# Side-chain replacements in a nanobody modelled against a Pseudoalteromonas S30EA protein

Target, the sigma 54 modulation protein / S30EA ribosomal protein of Pseudoalteromonas: MKLNLRMTGKALGSVAKAKISKMISTQLAKYVTNIRKVKVHIDDVPSKLHGTLTQCSIEVLLPGLPSISVKAKGKNLAQAISRAVSNSETVLTQKLY

Starting nanobody (VHH): DVQLVESGGGLVQPGGSLRLSCAASGFTSSIDNEGWFRQAPGKEREFIGAIYVSSGSTWYAYSEKGRFTISRDNSKNTLYLQMNSLRPEDTAVYYCAAILRNRRRGLYSLYWGQGTLVTVSS

Here is the predicted structure of the unmutated complex.
Amino acid sequence: MKLNLRMTGKALGSVAKAKISKMISTQLAKYVTNIRKVKVHIDDVPSKLHGTLTQCSIEVLLPGLPSISVKAKGKNLAQAISRAVSNSETVLTQKLY
Amino acid sequence: DVQLVESGGGLVQPGGSLRLSCAASGFTSSIDNEGWFRQAPGKEREFIGAIYVSSGSTWYAYSEKGRFTISRDNSKNTLYLQMNSLRPEDTAVYYCAAILRNRRRGLYSLYWGQGTLVTVSS
Repeated sequence: MKLNLRMTGKALGSVAKAKISKMISTQLAKYVTNIRKVKVHIDDVPSKLHGTLTQCSIEVLLPGLPSISVKAKGKNLAQAISRAVSNSETVLTQKLY
Repeated sequence: DVQLVESGGGLVQPGGSLRLSCAASGFTSSIDNEGWFRQAPGKEREFIGAIYVSSGSTWYAYSEKGRFTISRDNSKNTLYLQMNSLRPEDTAVYYCAAILRNRRRGLYSLYWGQGTLVTVSS
């Protein structure tokens, strides 16, 4: 599995990026053993009701199957990631199993 | 921008009925299936059921069989959940979700509504 993490509007050190990448990879590996690539994009977005939110977008590339593209918002980085991973799992269970 | 907007939530007495709606707009890919989920306080989000848009076929979580009916008006892109014989344990925020298929890009994507609160209380 290859994971590419990109951040927009935030600066994280390489250690923090590696820790986040490992967390995401570990969670997704529970459902699919043959993931080709995971693309993760994290960005700050405006919200009328909550000011600035963090958005996490995840694309899961699977050999011979349609890719999965999801996103989620959270009040912080951890919440946005957790919600985006949960959305990925929902599509995996509804379309691929 | 894809938007899903739920409506029809509210306060209802035990044994009552309620019909929820979910209007979809702003999509450029086709909707493959839509479904209903709910989340009670302190619990994980729970699948209720879904409909495949092209075939009209429905599928429900076993525990909800018989009391809830999912339908869709494809001309209005509106999903419905008819809930009968409501009980206090049905109190939750109800969400619609849509899985879109982009055949050109070869992908599925998932979108959620903001939710509508249903309270079942005497």

The target site comprised a strand (Ser67 to Val70), the preceding loop, and a helical face (Asn87 to Leu96). The binder's CDR3 paired with the strand through backbone hydrogen bonds, while side chains from CDR1, CDR3 and the framework met the helix. Numbering is sequential along each chain and follows no antibody scheme.

All structures and effects on binding were computed, so they are plausible estimates rather than measurements. Each candidate was made from, and compared with, the best design so far, called the template.

## The strand and the helical face

The first candidate carried p.Leu107Thr in CDR3, where leucine had rested against target Ser67 and Ser69. It ranked higher and became the template. Threonine kept both contacts; being small, polar and β-branched, it probably suited an extended backbone facing two serines.

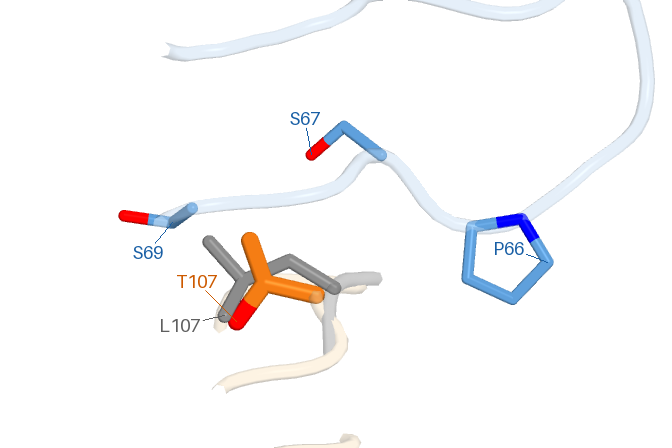
Binder p.Leu107Thr beside target Pro66, Ser67 and Ser69, with the old side chain gray, the new one orange and target residues blue. Throughout, dashed lines are the polar contacts of just the one model drawn; the text counts only contacts that most of the models share.

In CDR1, p.Asp32Phe replaced an aspartate that formed a salt bridge with target Lys95. This was expected to reduce affinity sharply. Phe32 found no stable partner, and contacts from binder Ile99 to target Gln94 and from binder Tyr108 to target Lys95 also disappeared. The charge pair may therefore have steadied the surrounding packing.

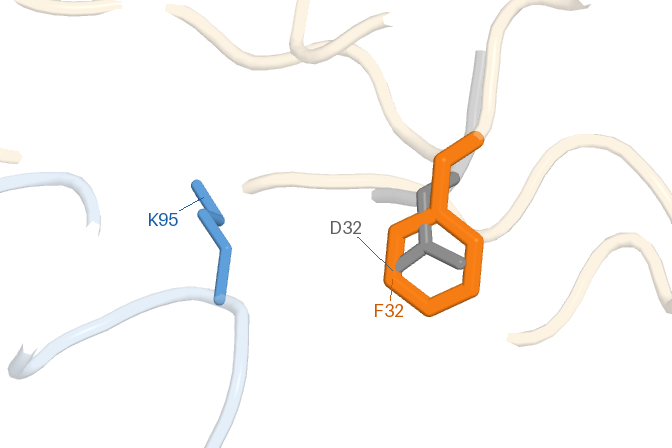
Binder p.Asp32Phe with target Lys95.

The pair p.Asn33Ser + p.Ser109Thr altered two peripheral residues: Asn33 grazed target Gln94 and Lys95, and Ser109 grazed target Ser69. The candidate ranked lower. Ser33 retained only a faint contact with Lys95, and Thr109 one with Ser69. These small differences did not explain the result or separate the two replacements.

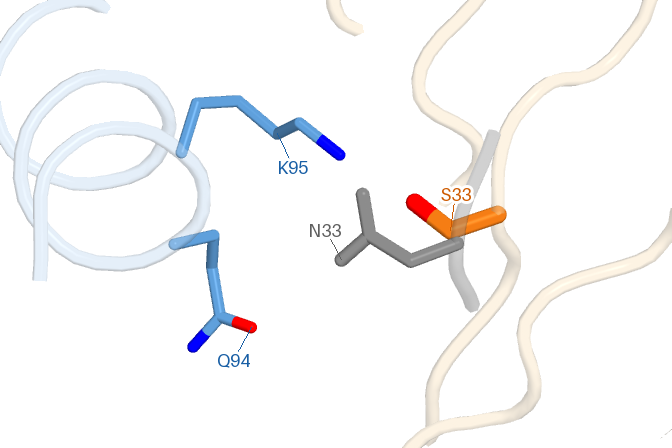
Binder p.Asn33Ser with target Gln94 and Lys95.

With p.Tyr108Lys, the change fell on a CDR3 residue that lay against target Pro66 and Lys95 and shared backbone hydrogen bonds with target Ser67 and Ser69. By the model, this candidate was far less likely to bind. It could not be placed reliably, plausibly because a broad ring had given way to a positive charge beside Lys95.

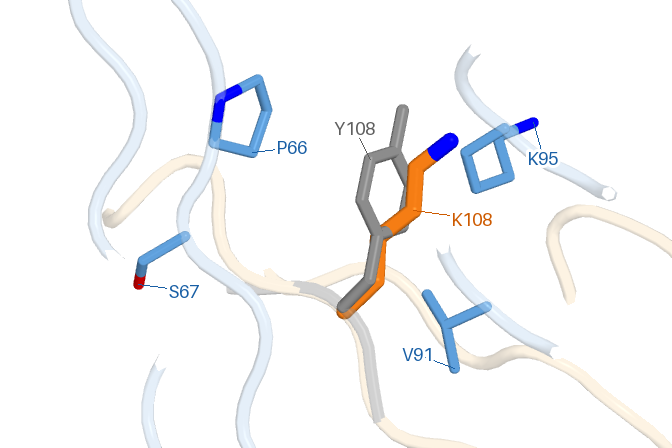
Binder p.Tyr108Lys overlaid on the template pose, with target Pro66, Ser67, Val91 and Lys95.

Binder Leu110, which sat against Asn87, Thr90 and Val91 of the target helix, was changed by p.Leu110Gln. The replacement was predicted to be severely damaging, and no dependable complex emerged. Glutamine is similar in size, so the likely cost was burying a polar amide against the methyl groups of Thr90 and Val91.

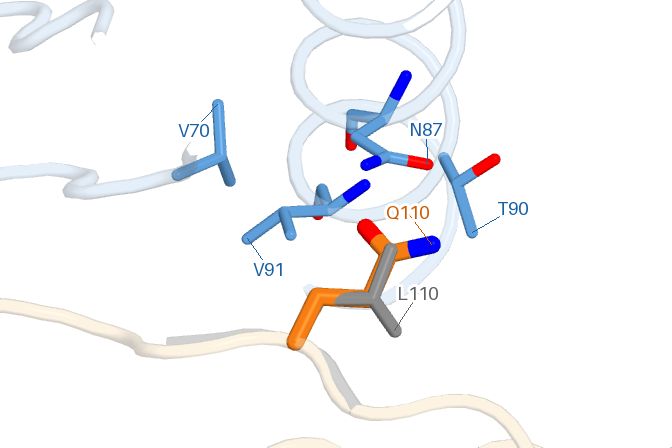
Binder p.Leu110Gln overlaid on the template pose, with target Val70, Asn87, Thr90 and Val91.

## Around target Lys95 and Pro66

The replacement p.Asn33Glu put an acid where asparagine had lightly touched target Gln94 and Lys95. It ranked far lower, with the binder's placement uncertain. A nearby lysine did not guarantee a useful salt bridge; glutamate may have been too long, or unfavorable beside the negative charge of binder Asp32.

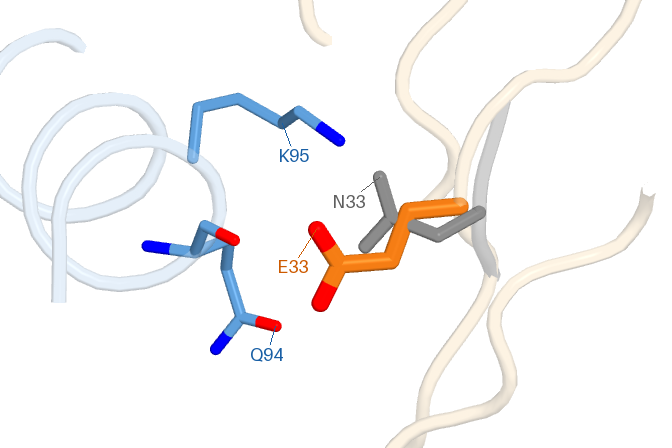
Binder p.Asn33Glu overlaid on the template pose, with target Gln94 and Lys95.

In p.Asn33Leu + p.Gly106Leu, the same asparagine was changed along with a CDR3 glycine whose backbone hydrogen-bonded to target Ser67. The combination was predicted to be very harmful and gave no trustworthy binding geometry. Loss of polarity at position 33 was one possible cause, but neither leucine was examined alone.

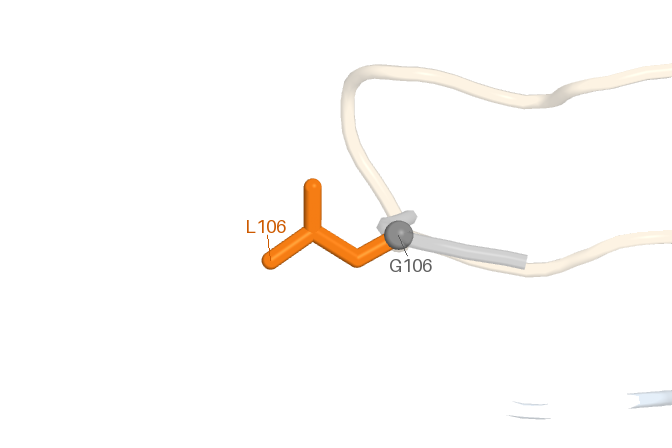
Binder p.Gly106Leu, with no target residue near enough to be drawn.

Both residues changed in p.Arg101Ser + p.Tyr108Glu had leaned on target Pro66, and the tyrosine also met target Lys95 and the strand. A large reduction in affinity was expected, and the model settled on no clear arrangement. Removal of the ring could have sufficed, given the earlier lysine result, although Ser101 may have contributed.

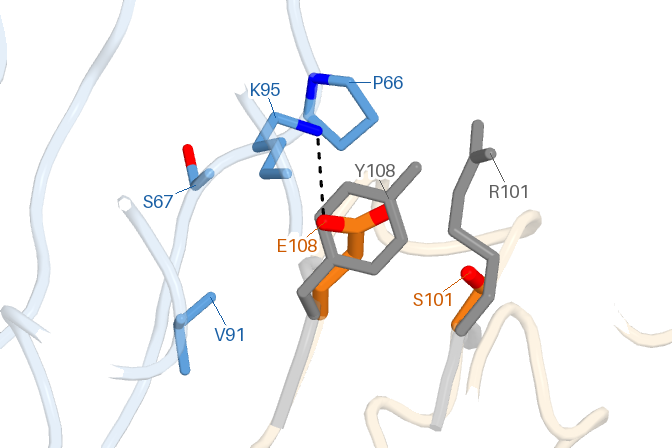
Binder p.Arg101Ser + p.Tyr108Glu with target Pro66, Ser67, Val91 and Lys95.

Next, p.Gly106Phe added a ring where glycine had offered only backbone hydrogen bonds to target Ser67. It was expected to enhance affinity and was carried forward. Phe106 preserved the backbone pairing and lay across target Gly64, Leu65 and Pro66, while binder Asn33 gained a hydrogen bond to target Lys95. Covering the largely nonpolar loop probably supplied the benefit.

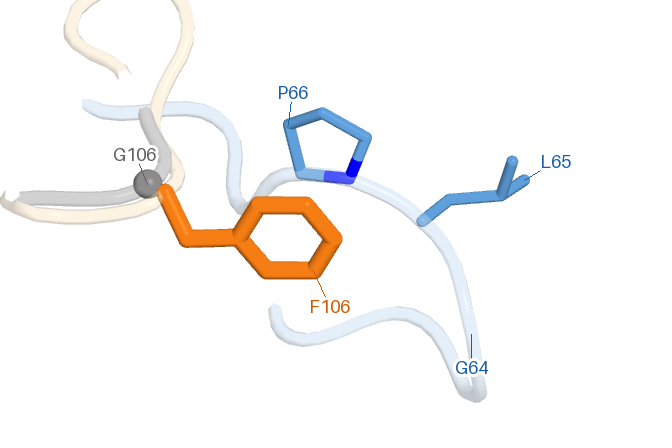
Binder p.Gly106Phe with target Gly64, Leu65 and Pro66.

## CDR3 and CDR1 along the helix and strand

The replacement p.Ile99Trp enlarged a CDR3 side chain nestled against target Val91, Gln94 and Lys95. The model judged binding far less likely and offered no reliable pose. The space against the helix was presumably too confined for an indole ring, however hydrophobic.

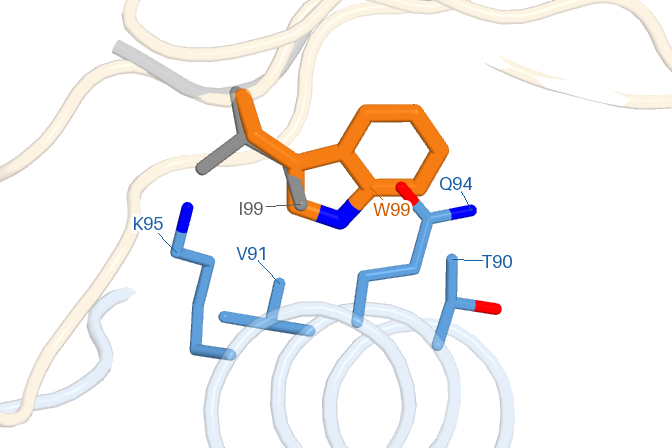
Binder p.Ile99Trp overlaid on the template pose, with target Thr90, Val91, Gln94 and Lys95.

At binder Ser109, which only brushed target Ser69, p.Ser109Lys introduced a long, positively charged side chain. It was predicted to be highly damaging, leaving the complex poorly defined. The sparse original contact did not account for this, though repulsion from nearby target Lys71 was a possibility.

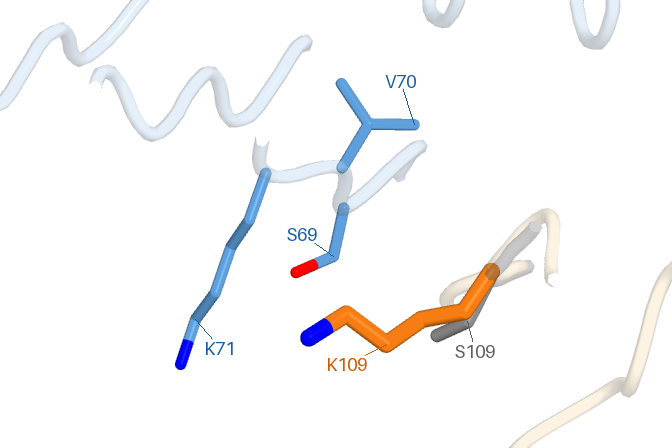
Binder p.Ser109Lys overlaid on the template pose, with target Ser69, Val70 and Lys71.

The replacement p.Asn33Ser was then made alone, in a template where Asn33 hydrogen-bonded to target Gln94 and Lys95. It was predicted to be harmful. Serine made neither bond and scarcely reached Lys95, suggesting that its hydroxyl was poorly positioned to stand in for the amide.

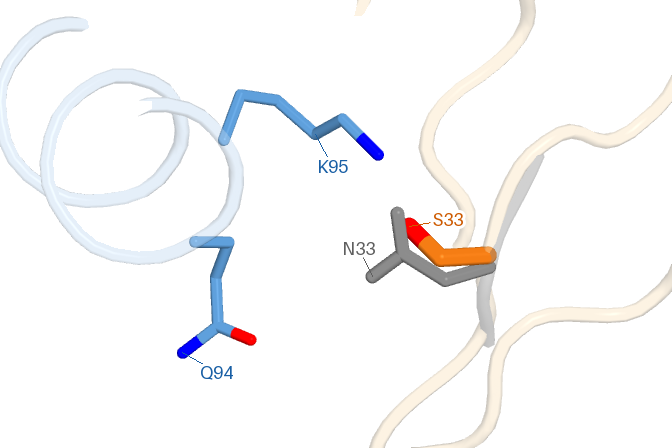
Binder p.Asn33Ser beside target Gln94 and Lys95.

The candidate p.Asn33Thr + p.Arg101Leu changed that hydrogen-bonding asparagine together with an arginine now in marginal contact with target Pro66. It was predicted to be advantageous and became the template. Thr33 hydrogen-bonded to target Lys95, and Leu101 settled against Pro66. Binder Trp59 also gained a hydrogen bond to target Gln94, while binder Thr107 and Tyr108 gained packing against target Ser69 and Val91, respectively. Leucine plausibly matched the nonpolar proline, and branching may have oriented the threonine hydroxyl better than that of serine, but neither replacement could be credited separately.

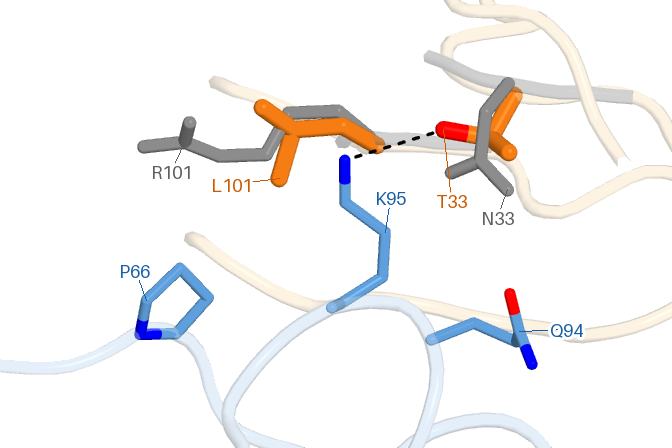
Binder p.Asn33Thr + p.Arg101Leu with target Pro66, Gln94 and Lys95.

## The end of the helix and the adjacent loop

In CDR2, p.Ala50His extended a residue that had only skimmed target Gln94. It was predicted to be tolerated, ranking about level, and the template was retained. His50 packed against Gln94 and hydrogen-bonded to it, but binder Trp59 lost its own bond to that residue. One interaction had apparently been traded for another.

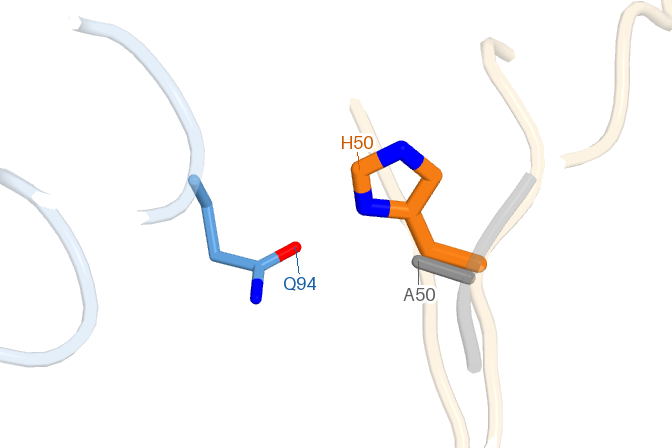
Binder p.Ala50His with target Gln94.

The pair p.Thr33Val + p.Phe106Trp changed the threonine bonded to target Lys95 and the phenylalanine that covered target Leu65 and Pro66 while pairing with Ser67. It ranked far lower, and its contacts could not be assigned with confidence. Valine has the shape of threonine without the hydroxyl, and tryptophan may have crowded the loop; either could have been responsible.

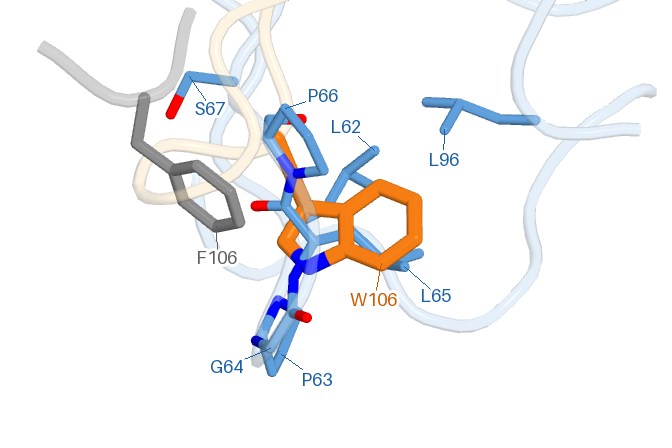
Binder p.Phe106Trp overlaid on the template pose, with target Leu62 through Ser67 and Leu96.

With p.Tyr52Phe, a hydroxyl was removed from a CDR2 residue at the fringe of target Gln94 and Lys95. Affinity was expected to fall steeply, and no convincing pose was obtained. The slight contacts of the tyrosine left so large an effect unexplained.

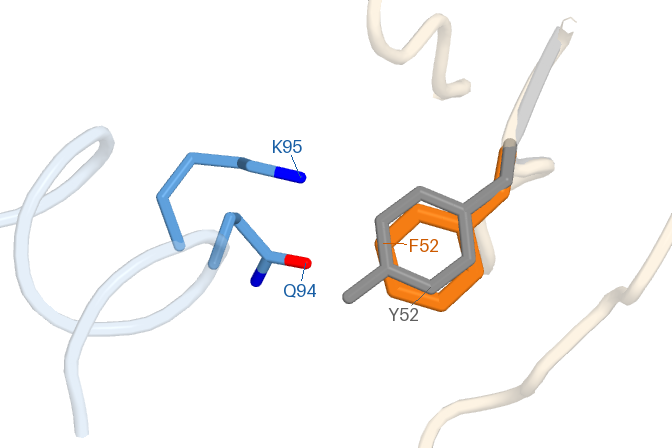
Binder p.Tyr52Phe overlaid on the template pose, with target Gln94 and Lys95.

Two amides entered CDR3 in p.Ile99Gln + p.Ser109Asn, where isoleucine had pressed against target Gln94 and Lys95 and serine had just reached target Ser69. The candidate was much less likely to bind, by the model, and its orientation was unresolved. Together with the tryptophan result, this was consistent with a need for compact nonpolar packing at position 99, although Asn109 could also have been the cause.

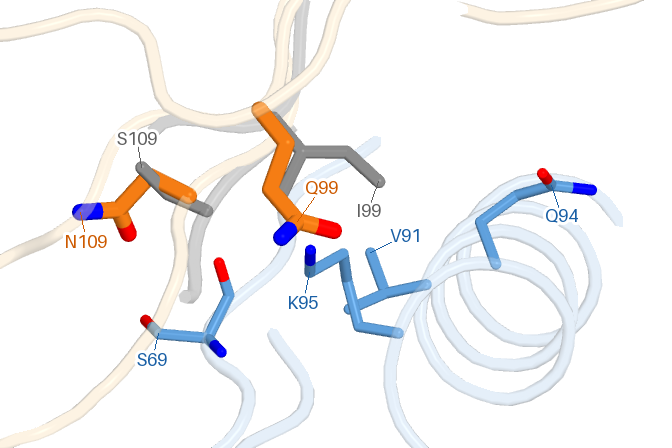
Binder p.Ile99Gln + p.Ser109Asn overlaid on the template pose, with target Ser69, Val91, Gln94 and Lys95.

The replacement p.Tyr108Phe kept the ring that contacted target Pro66, Val91 and Lys95, on a residue whose backbone paired with target Ser67 and Ser69. It was predicted to be strongly harmful, with no well-defined complex. Aromatic character alone thus seemed insufficient, although the template's contacts revealed no specific partner for the hydroxyl.

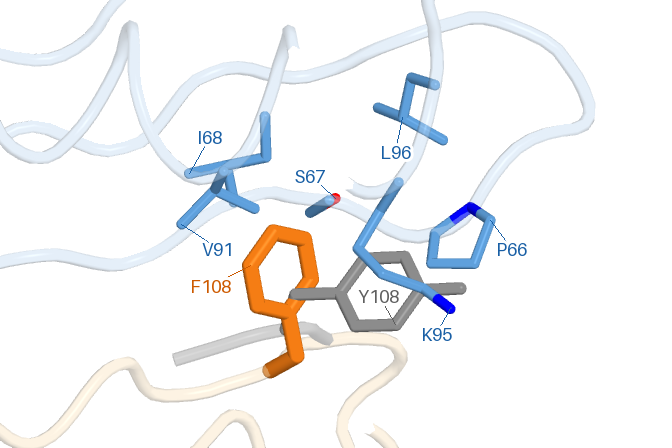
Binder p.Tyr108Phe overlaid on the template pose, with target Pro66, Ser67, Ile68, Val91, Lys95 and Leu96.

## The interface as a whole

The best design carried p.Asn33Thr + p.Arg101Leu + p.Gly106Phe + p.Leu107Thr. It ranked far higher than the starting nanobody, and its interface was predicted with confidence.

Final nanobody: DVQLVESGGGLVQPGGSLRLSCAASGFTSSIDTEGWFRQAPGKEREFIGAIYVSSGSTWYAYSEKGRFTISRDNSKNTLYLQMNSLRPEDTAVYYCAAILLNRRRFTYSLYWGQGTLVTVSS

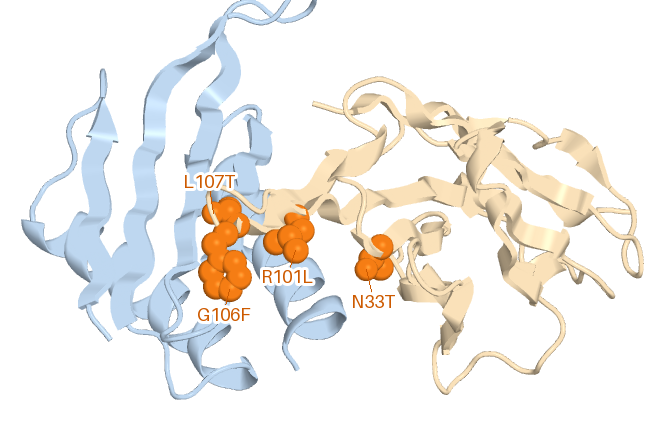
The final complex, with the target pale blue, the binder pale orange and side chains differing from the start shown as orange spheres.

Along the target strand and loop, the predictions favored backbone pairing from binder positions 106 and 108, with threonine between them. Phenylalanine at 106 covered target Leu65 and Pro66, leucine at 101 accompanied it on Pro66, and tyrosine specifically was preferred at 108, bridging loop and helix.

On the helix, they favored aliphatic packing from binder Ile99 and Leu110, and polar partners for target Lys95: an acid at binder position 32 and a compact, neutral hydrogen-bonding residue, threonine or asparagine, at 33. Binder Phe47 and Trp59 met target Gln94, and binder Trp112 bonded to target Asn87, but these were never varied.

The predictions argued against removing the salt bridge, adding bulk at binder position 99, placing a polar residue at 110, or introducing charge at 33, 108 or 109. They also disfavored stripping the hydroxyl from binder Tyr52 or Tyr108, conservative as those replacements appeared.